# Side-chain swaps in a nanobody against a NIPSNAP family protein

## The starting design

The starting design was a nanobody (VHH) of 124 residues, with all three CDR loops set against the helices and strands of a NIPSNAP family protein from Micromonosporaceae. The structures and every effect on binding came from computation, not measurement.

Target sequence, possibly a single domain: MITCVVHYVIDPGRTEAFERFARAWMRLVNKHGGIHHGYFLPAEGASDRAEALFSFESLAAYERYRARFGTDPEFIAADRIRDESGCVLRYDRTFMRPLLPDS

Starting nanobody: QVQLVESVGGLVQPGDSLRLSCAASGPIDIFDILAWFRQVPGKEREFVSHIRQNGKTIYADSVEGRFTISRDSAKRTVYLQMNTLAPEDTAAYYCAASLTYTRGPLRPEYVNSWGQGTLVTVSS

Co-folded model of the target and the binder:
Amino acid sequence: MITCVVHYVIDPGRTEAFERFARAWMRLVNKHGGIHHGYFLPAEGASDRAEALFSFESLAAYERYRARFGTDPEFIAADRIRDESGCVLRYDRTFMRPLLPDS
Amino acid sequence: QVQLVESVGGLVQPGDSLRLSCAASGPIDIFDILAWFRQVPGKEREFVSHIRQNGKTIYADSVEGRFTISRDSAKRTVYLQMNTLAPEDTAAYYCAASLTYTRGPLRPEYVNSWGQGTLVTVSS
Repeated sequence: MITCVVHYVIDPGRTEAFERFARAWMRLVNKHGGIHHGYFLPAEGASDRAEALFSFESLAAYERYRARFGTDPEFIAADRIRDESGCVLRYDRTFMRPLLPDS
Repeated sequence: QVQLVESVGGLVQPGDSLRLSCAASGPIDIFDILAWFRQVPGKEREFVSHIRQNGKTIYADSVEGRFTISRDSAKRTVYLQMNTLAPEDTAAYYCAASLTYTRGPLRPEYVNSWGQGTLVTVSS
């Protein structure tokens, strides 16, 4: 299993649009073979940083998920929320090996 | 780490066309941005073009309408079609890949992988 950590720089004046984007994207990750662990929004500290974490069985599974972005109508619609609102100024991604607590 | 290798460039005459390719050692669909930069000796590396994962492209003003970036995920290759070449297009050309999304042109500090570069010379 591999976890993608997405480090967002967001516009603090457009958090409603960012939340709409995030809700759509969480559903799409789960629909397309991933497990989304949530978006983490500013509370205390910097007002322009957010984090998202989601996992796939492998990098190969992640690549298949990514291949849908240019053609799938739901991904295109979610991209439009982000692009038209300008809620995301930048993001970068890091792939990490999860170390999770026992239940 | 994905490695990038540009095709051999060349010496061409003004008005000629040339197509550069950049072969990746792994799948290219994981990158948010694939790009081309160029550098004239003694100057900073200059943005030429990029293509995002969703197919949207950006071109530097100096090349827009003449250059076309494209990619082929099955061949793990990104291309730069350069038409109507002029002496001012003479430079070392670098392909680049990034796990960083930006709304504007990709900045060099966000590049995760660079090619080694290939020289394109347009005679004067």

Numbering runs sequentially along each chain, without an antibody scheme. In CDR1, Pro27 and Ile30 rested on the target's helical Glu63 and Tyr62, while Asp32 formed salt bridges with target Arg66 and Arg93. In CDR2, Gln53 lay against target Phe69, and Arg52 and Lys56 paired with target Asp83. CDR3 ran along a target strand, with backbone hydrogen bonds from Leu99 to target Arg93 and from Tyr101 to target Tyr91.

Each variant carried one or two swaps in the nanobody and was compared with the current lead, initially this design.

## Phe31 to Tyr and Asp32 to Arg

Swapping Phe31 to Tyr and Asp32 to Arg was predicted to weaken binding greatly. No reliable pose emerged. Phe31 had only grazed the target, but Asp32 had bridged target Arg66 and Arg93 and hydrogen-bonded to target Tyr91. A positive charge between two arginines was the likely problem, though the swaps were not separated.

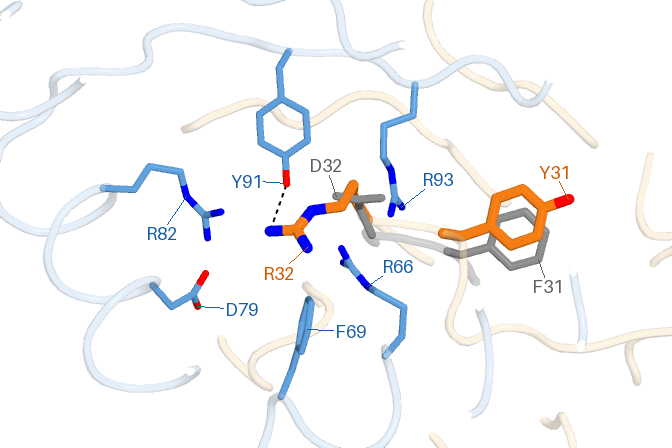
Phe31 to Tyr and Asp32 to Arg near target Arg66, Tyr91 and Arg93, with old side chains gray, new ones orange and target residues blue. Here and below, any dashes link polar atoms that lie close in one sampled model; the description keeps to bonds found in a majority of the models.

## Leu99 to Tyr

Leu99 to Tyr, in CDR3, was expected to help, and this variant became the current lead. Tyrosine kept leucine's backbone bond to target Arg93 and its packing on Arg93 and Phe95. A flat ring may suit those arginine and aromatic neighbors better, enough to offset contacts lost by the nanobody's Ile30 and Thr100.

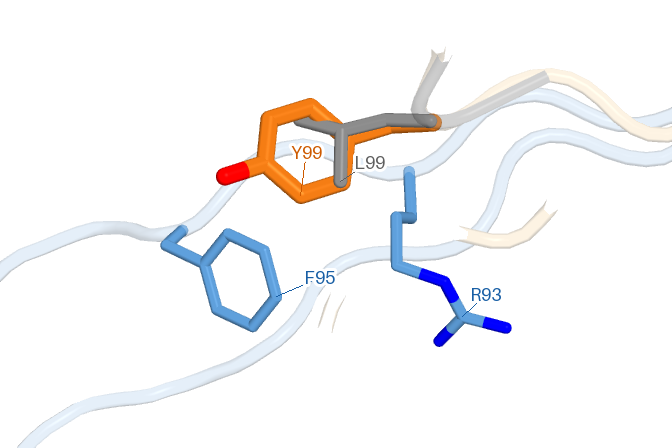
Leu99 to Tyr beside target Arg93 and Phe95.

## Tyr110 to Ile

Weaker binding was predicted for Tyr110 to Ile, so the lead stood. The CDR3 tyrosine had leaned on target Arg90, whereas isoleucine found no lasting partner. The nanobody's Tyr101 also lost touch with target Arg82 and Asp83, hinting at a shift in the loop.

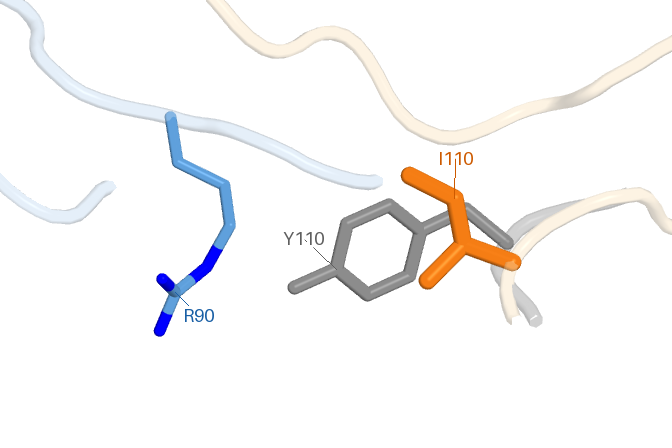
Tyr110 to Ile near target Arg90.

## Tyr99 to Phe

Tyr99 to Phe was expected to make little difference, and tyrosine stayed. Phenylalanine made the same contacts with target Arg93 and Phe95, suggesting that the ring mattered and its hydroxyl did not.

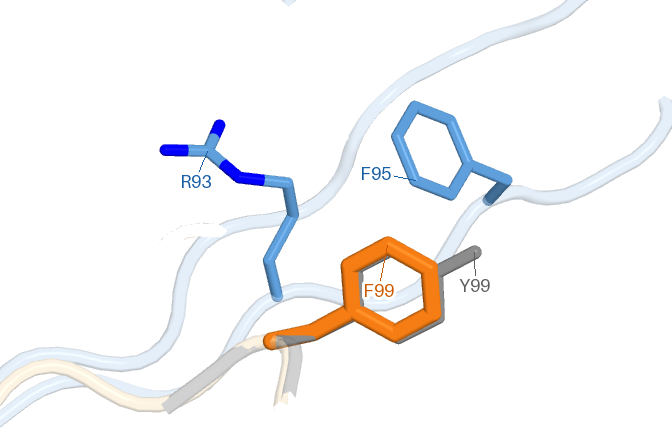
Tyr99 to Phe beside target Arg93 and Phe95.

## Phe31 to Leu and Asn54 to His

Together, Phe31 to Leu and Asn54 to His were expected to hurt, and neither was kept. Leu31 lost the backbone hydrogen bond that Phe31 made to target Arg66 in the current lead. In CDR2, His54 packed on target Phe69 and hydrogen-bonded to Asp79, where asparagine had made only faint contact. Those additions did not yield a better design, but neither swap could be blamed individually.

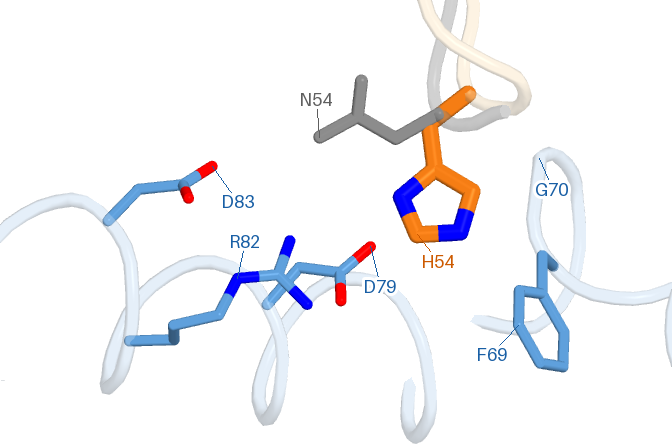
Asn54 to His near target Phe69, Asp79, Arg82 and Asp83.

## Gln53 to Tyr

The CDR2 swap Gln53 to Tyr was predicted to strengthen binding, and it joined Tyr99 in the lead. Glutamine had touched target Phe69 and hydrogen-bonded to the backbone of Arg66. Tyrosine packed on target Phe69 and Asp79 and hydrogen-bonded to Asp79 and Arg82. It probably suited this mixed site because its ring covers nonpolar surface while its neutral hydroxyl can partner either charge.

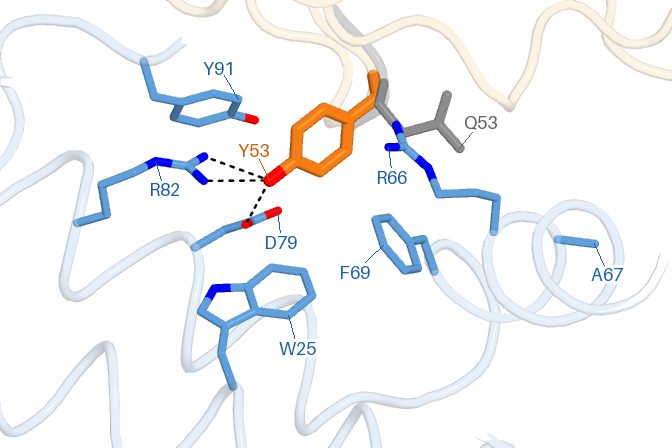
Gln53 to Tyr among target Arg66, Phe69, Asp79 and Arg82.

## Tyr53 to Arg

A large loss of binding was predicted for Tyr53 to Arg, which was discarded. Arginine still packed on target Phe69 and formed a salt bridge with Asp79, but it brought positive charge close to target Arg66 and Arg82. Repulsion plausibly outweighed the new ion pair.

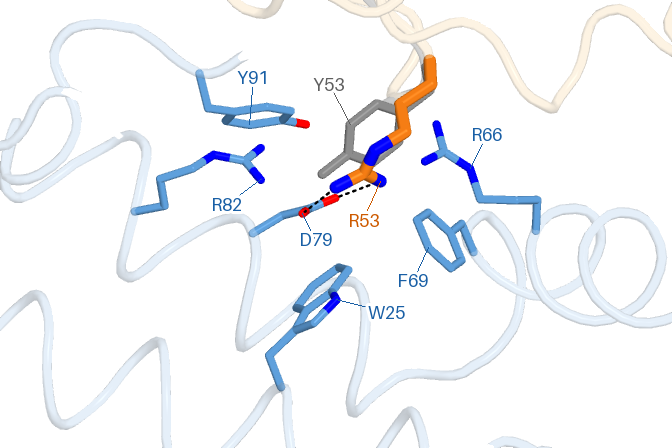
Tyr53 to Arg among target Arg66, Phe69, Asp79 and Arg82.

## Asp29 to Glu and Tyr99 to Trp

Combining Asp29 to Glu with Tyr99 to Trp was expected to hurt, leaving the lead unchanged. Glu29, in CDR1, kept the backbone bond to target Arg66, and Trp99 kept the contacts with target Arg93 and Phe95. The nanobody's Arg103 came near the like-charged target Arg14, but the contacts gave no clear explanation.

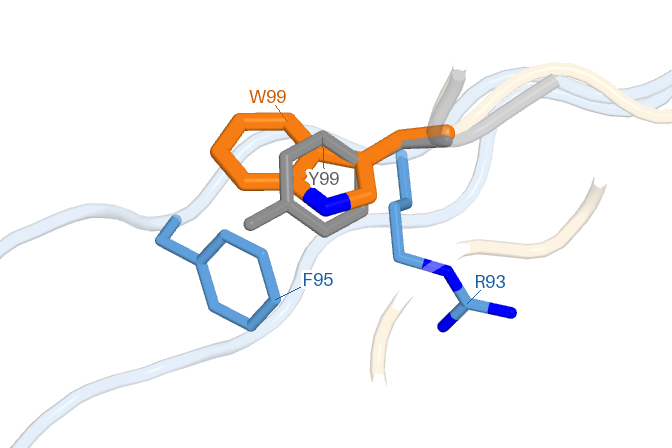
Tyr99 to Trp beside target Arg93 and Phe95.

## Asp32 to Trp and Arg103 to Trp

With Asp32 to Trp and Arg103 to Trp, predicted binding fell sharply. The variant had no dependable pose and was dropped. Tryptophan could not reproduce Asp32's salt bridges with target Arg66 and Arg93, and may have crowded that site. Replacing Arg103, which had rested on target Leu89, could also have contributed.

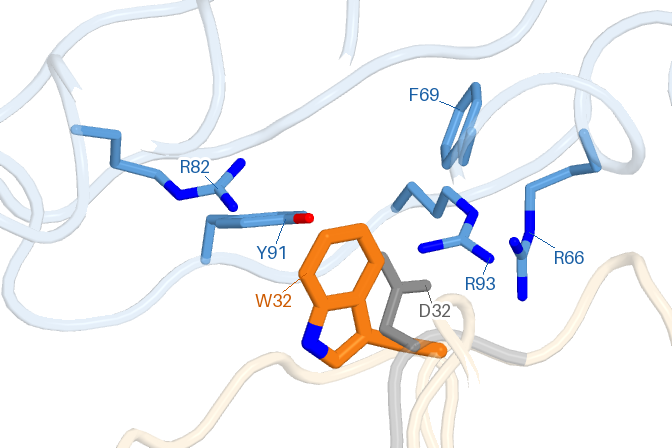
Asp32 to Trp near target Arg66, Tyr91 and Arg93.

## Tyr101 to Pro

Tyr101 to Pro was expected to hurt badly and was not kept. No convincing pose remained. Tyrosine had packed on target Arg82, Val88, Arg90 and Tyr91, and its backbone had paired with Tyr91. Proline lacks both an aromatic ring and a backbone NH, so it probably disrupted packing and strand pairing at once.

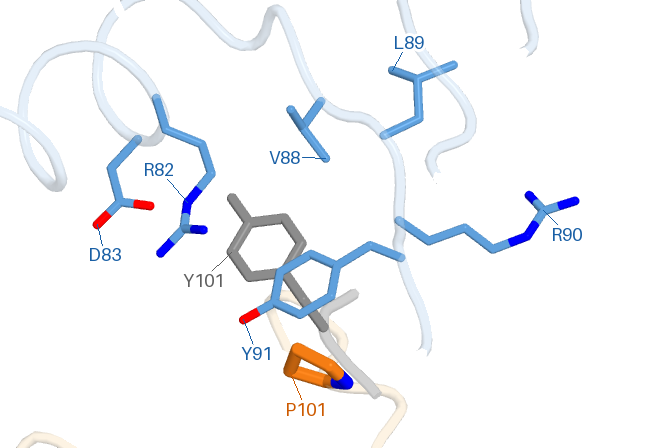
Tyr101 to Pro near target Arg82, Val88, Arg90 and Tyr91.

## Ile30 to Arg

For Ile30 to Arg, the prediction was weaker binding, so isoleucine stayed. It had packed on target Tyr62 and Glu63; arginine gained a salt bridge with Glu63 but left Tyr62. An ion pair competes with water, and here it may have been worth less than isoleucine's compact nonpolar fit.

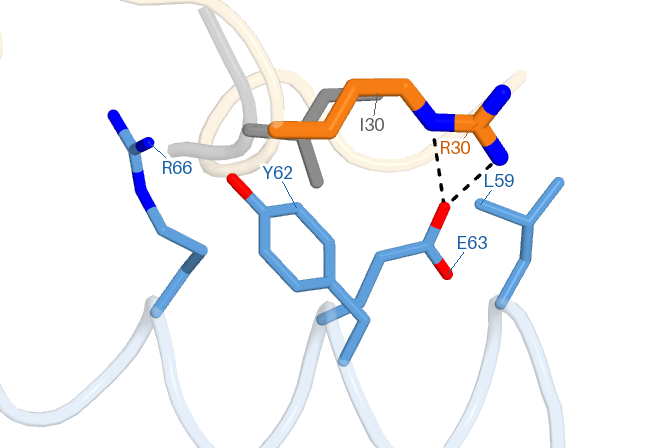
Ile30 to Arg near target Tyr62, Glu63 and Arg66.

## Tyr53 to Gly

Tyr53 to Gly was predicted to weaken binding, and the lead was retained. Glycine scarcely reached the target, giving up the packing on target Phe69 and the hydrogen bonds to Asp79 and Arg82. That it cost less than arginine suggested that a misplaced charge was worse here than an empty space.

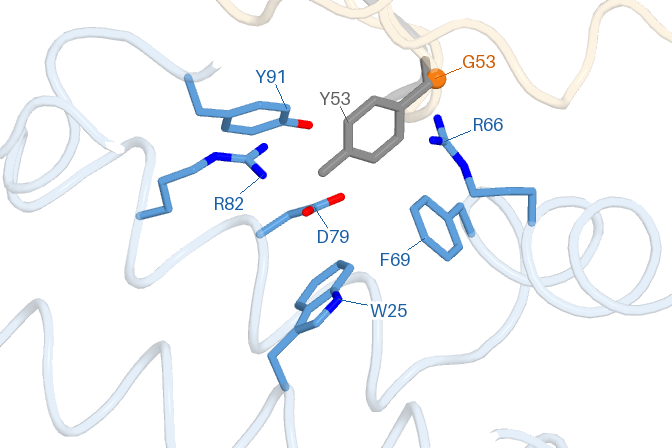
Tyr53 to Gly among target Arg66, Phe69, Asp79 and Arg82.

## Tyr99 to Leu

Returning Tyr99 to Leu was expected to hurt, so tyrosine remained. Leucine preserved the backbone bond and packing with target Arg93 but no longer reached Phe95. This again pointed to the value of an aromatic ring.

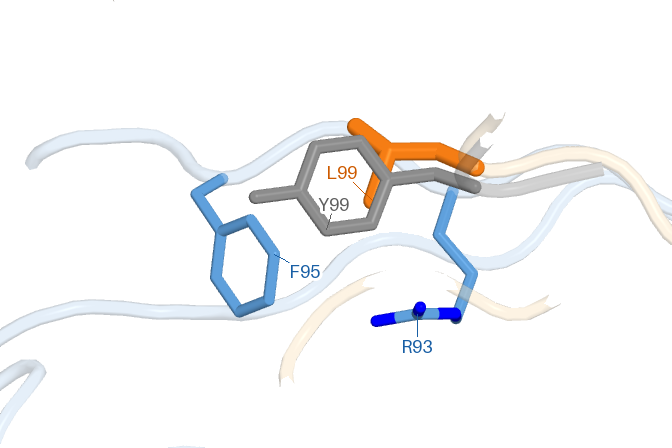
Tyr99 to Leu beside target Arg93 and Phe95.

## Pro27 to Gly and Asp32 to Phe

Much weaker binding was predicted for Pro27 to Gly with Asp32 to Phe, and both were set aside. Gly27 lost proline's contact with target Glu63. Phe32 packed on target Arg66, Phe69, Tyr91 and Arg93 but made no salt bridges, and the nanobody's Tyr99 lost its backbone bond to Arg93. Packing seemed a poor substitute for charge, although a more flexible CDR1 may have shared the blame.

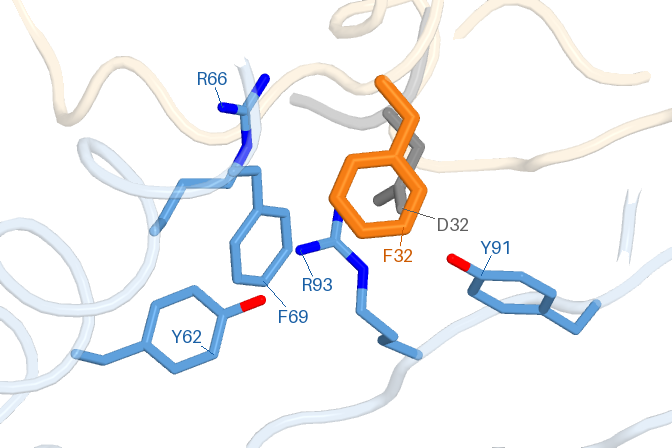
Asp32 to Phe among target Arg66, Phe69, Tyr91 and Arg93.

## Tyr101 to Arg

Tyr101 to Arg was expected to hurt, and it did not replace the lead. Arginine kept the backbone pairing with target Tyr91 and formed a salt bridge with Asp83. However, it stopped packing on target Val88 and Arg90 and placed its charge near Arg82, both plausible costs.

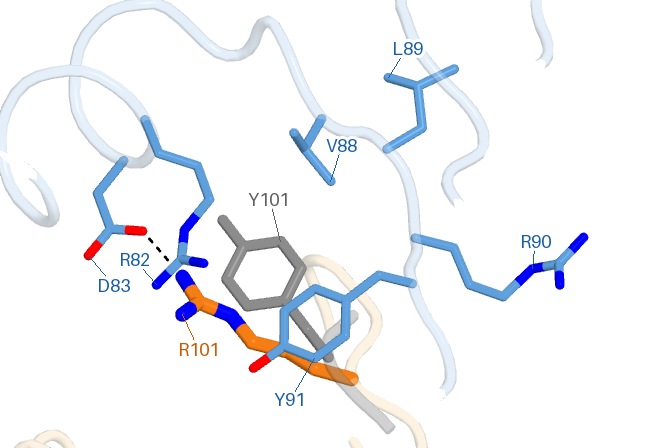
Tyr101 to Arg near target Arg82, Asp83, Val88, Arg90 and Tyr91.

## Tyr110 to Ile

Tried with Tyr53 now present, Tyr110 to Ile was again predicted to weaken binding and was dropped. As before, the contact with target Arg90 vanished, and the nanobody's Tyr101 parted from target Arg82 and Asp83. The CDR2 swap apparently did not change this position's response.

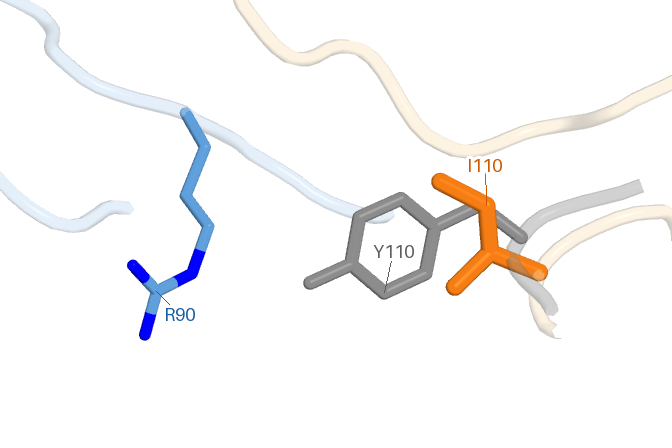
Tyr110 to Ile near target Arg90.

## Tyr101 to Phe and Tyr110 to Asp

Stronger binding was predicted for Tyr101 to Phe with Tyr110 to Asp, and the pair entered the lead. Phe101 kept the packing on target Val88, Arg90 and Tyr91 and the backbone pairing, while giving up Arg82 and the hydrogen bond to Asp83. Asp110 made no persistent contact.

The contacts did not explain the gain, and neither swap could take sole credit. Aspartate's charge might suit the arginine-rich surface from a distance. Since the Ile110 variants had lost these same contacts, those losses alone could not account for their poorer outcomes.

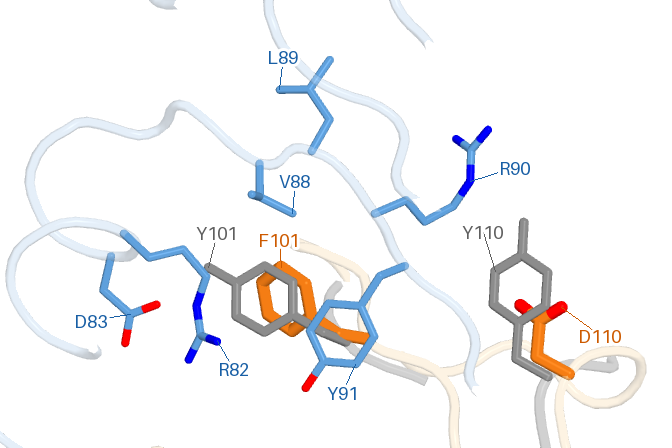
Tyr101 to Phe and Tyr110 to Asp near target Arg82, Asp83, Val88, Arg90 and Tyr91.

## Ile30 to Arg and Phe31 to Leu

Pairing Ile30 to Arg with Phe31 to Leu was expected to hurt severely, so the lead held. Arg30 kept the packing on target Tyr62 and Glu63 and added a salt bridge to Glu63, while Leu31 kept the backbone bond to target Arg66. These contacts did not account for the drop; the swaps may have compromised the shape of CDR1.

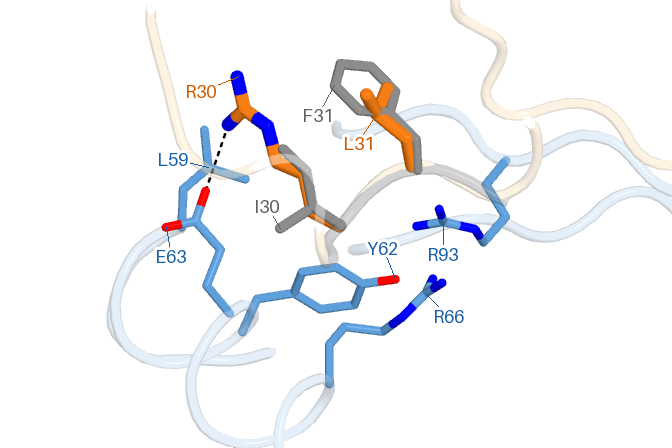
Ile30 to Arg and Phe31 to Leu near target Tyr62, Glu63, Arg66 and Arg93.

## The final design

The best design carried Gln53 to Tyr, Leu99 to Tyr, Tyr101 to Phe and Tyr110 to Asp. It was predicted to bind far more strongly than the start, with a confidently modelled interface.

Final nanobody: QVQLVESVGGLVQPGDSLRLSCAASGPIDIFDILAWFRQVPGKEREFVSHIRYNGKTIYADSVEGRFTISRDSAKRTVYLQMNTLAPEDTAAYYCAASYTFTRGPLRPEDVNSWGQGTLVTVSS

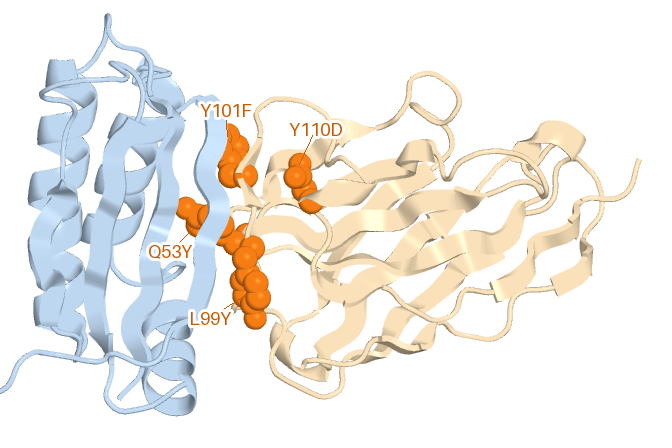
The whole final complex, with the target pale blue, the nanobody pale orange and the changed side chains as orange spheres.

## What this target wants from a binder

The predictions favored a CDR3 whose backbone paired with target Tyr91 and Arg93, supported by aromatic side chains: tyrosine or phenylalanine at binder position 99, and a ring at 101 against target Val88, Arg90 and Tyr91. Aspartate at 110 was favored in combination with Phe101.

In CDR2, they favored tyrosine at 53, spanning target Phe69, Asp79 and Arg82, alongside the unvaried Arg52 and Lys56 at target Asp83. In CDR1, they favored keeping Ile30, Phe31 and especially Asp32 between target Arg66 and Arg93, although positions 31 and 32 were only changed in paired swaps.

They disfavored proline at 101, glycine at 53, leucine at 99 and isoleucine at 110. Above all, they argued against adding arginine to this already arginine-rich interface: at binder positions 30, 53 and 101, it gained a salt bridge yet weakened predicted binding.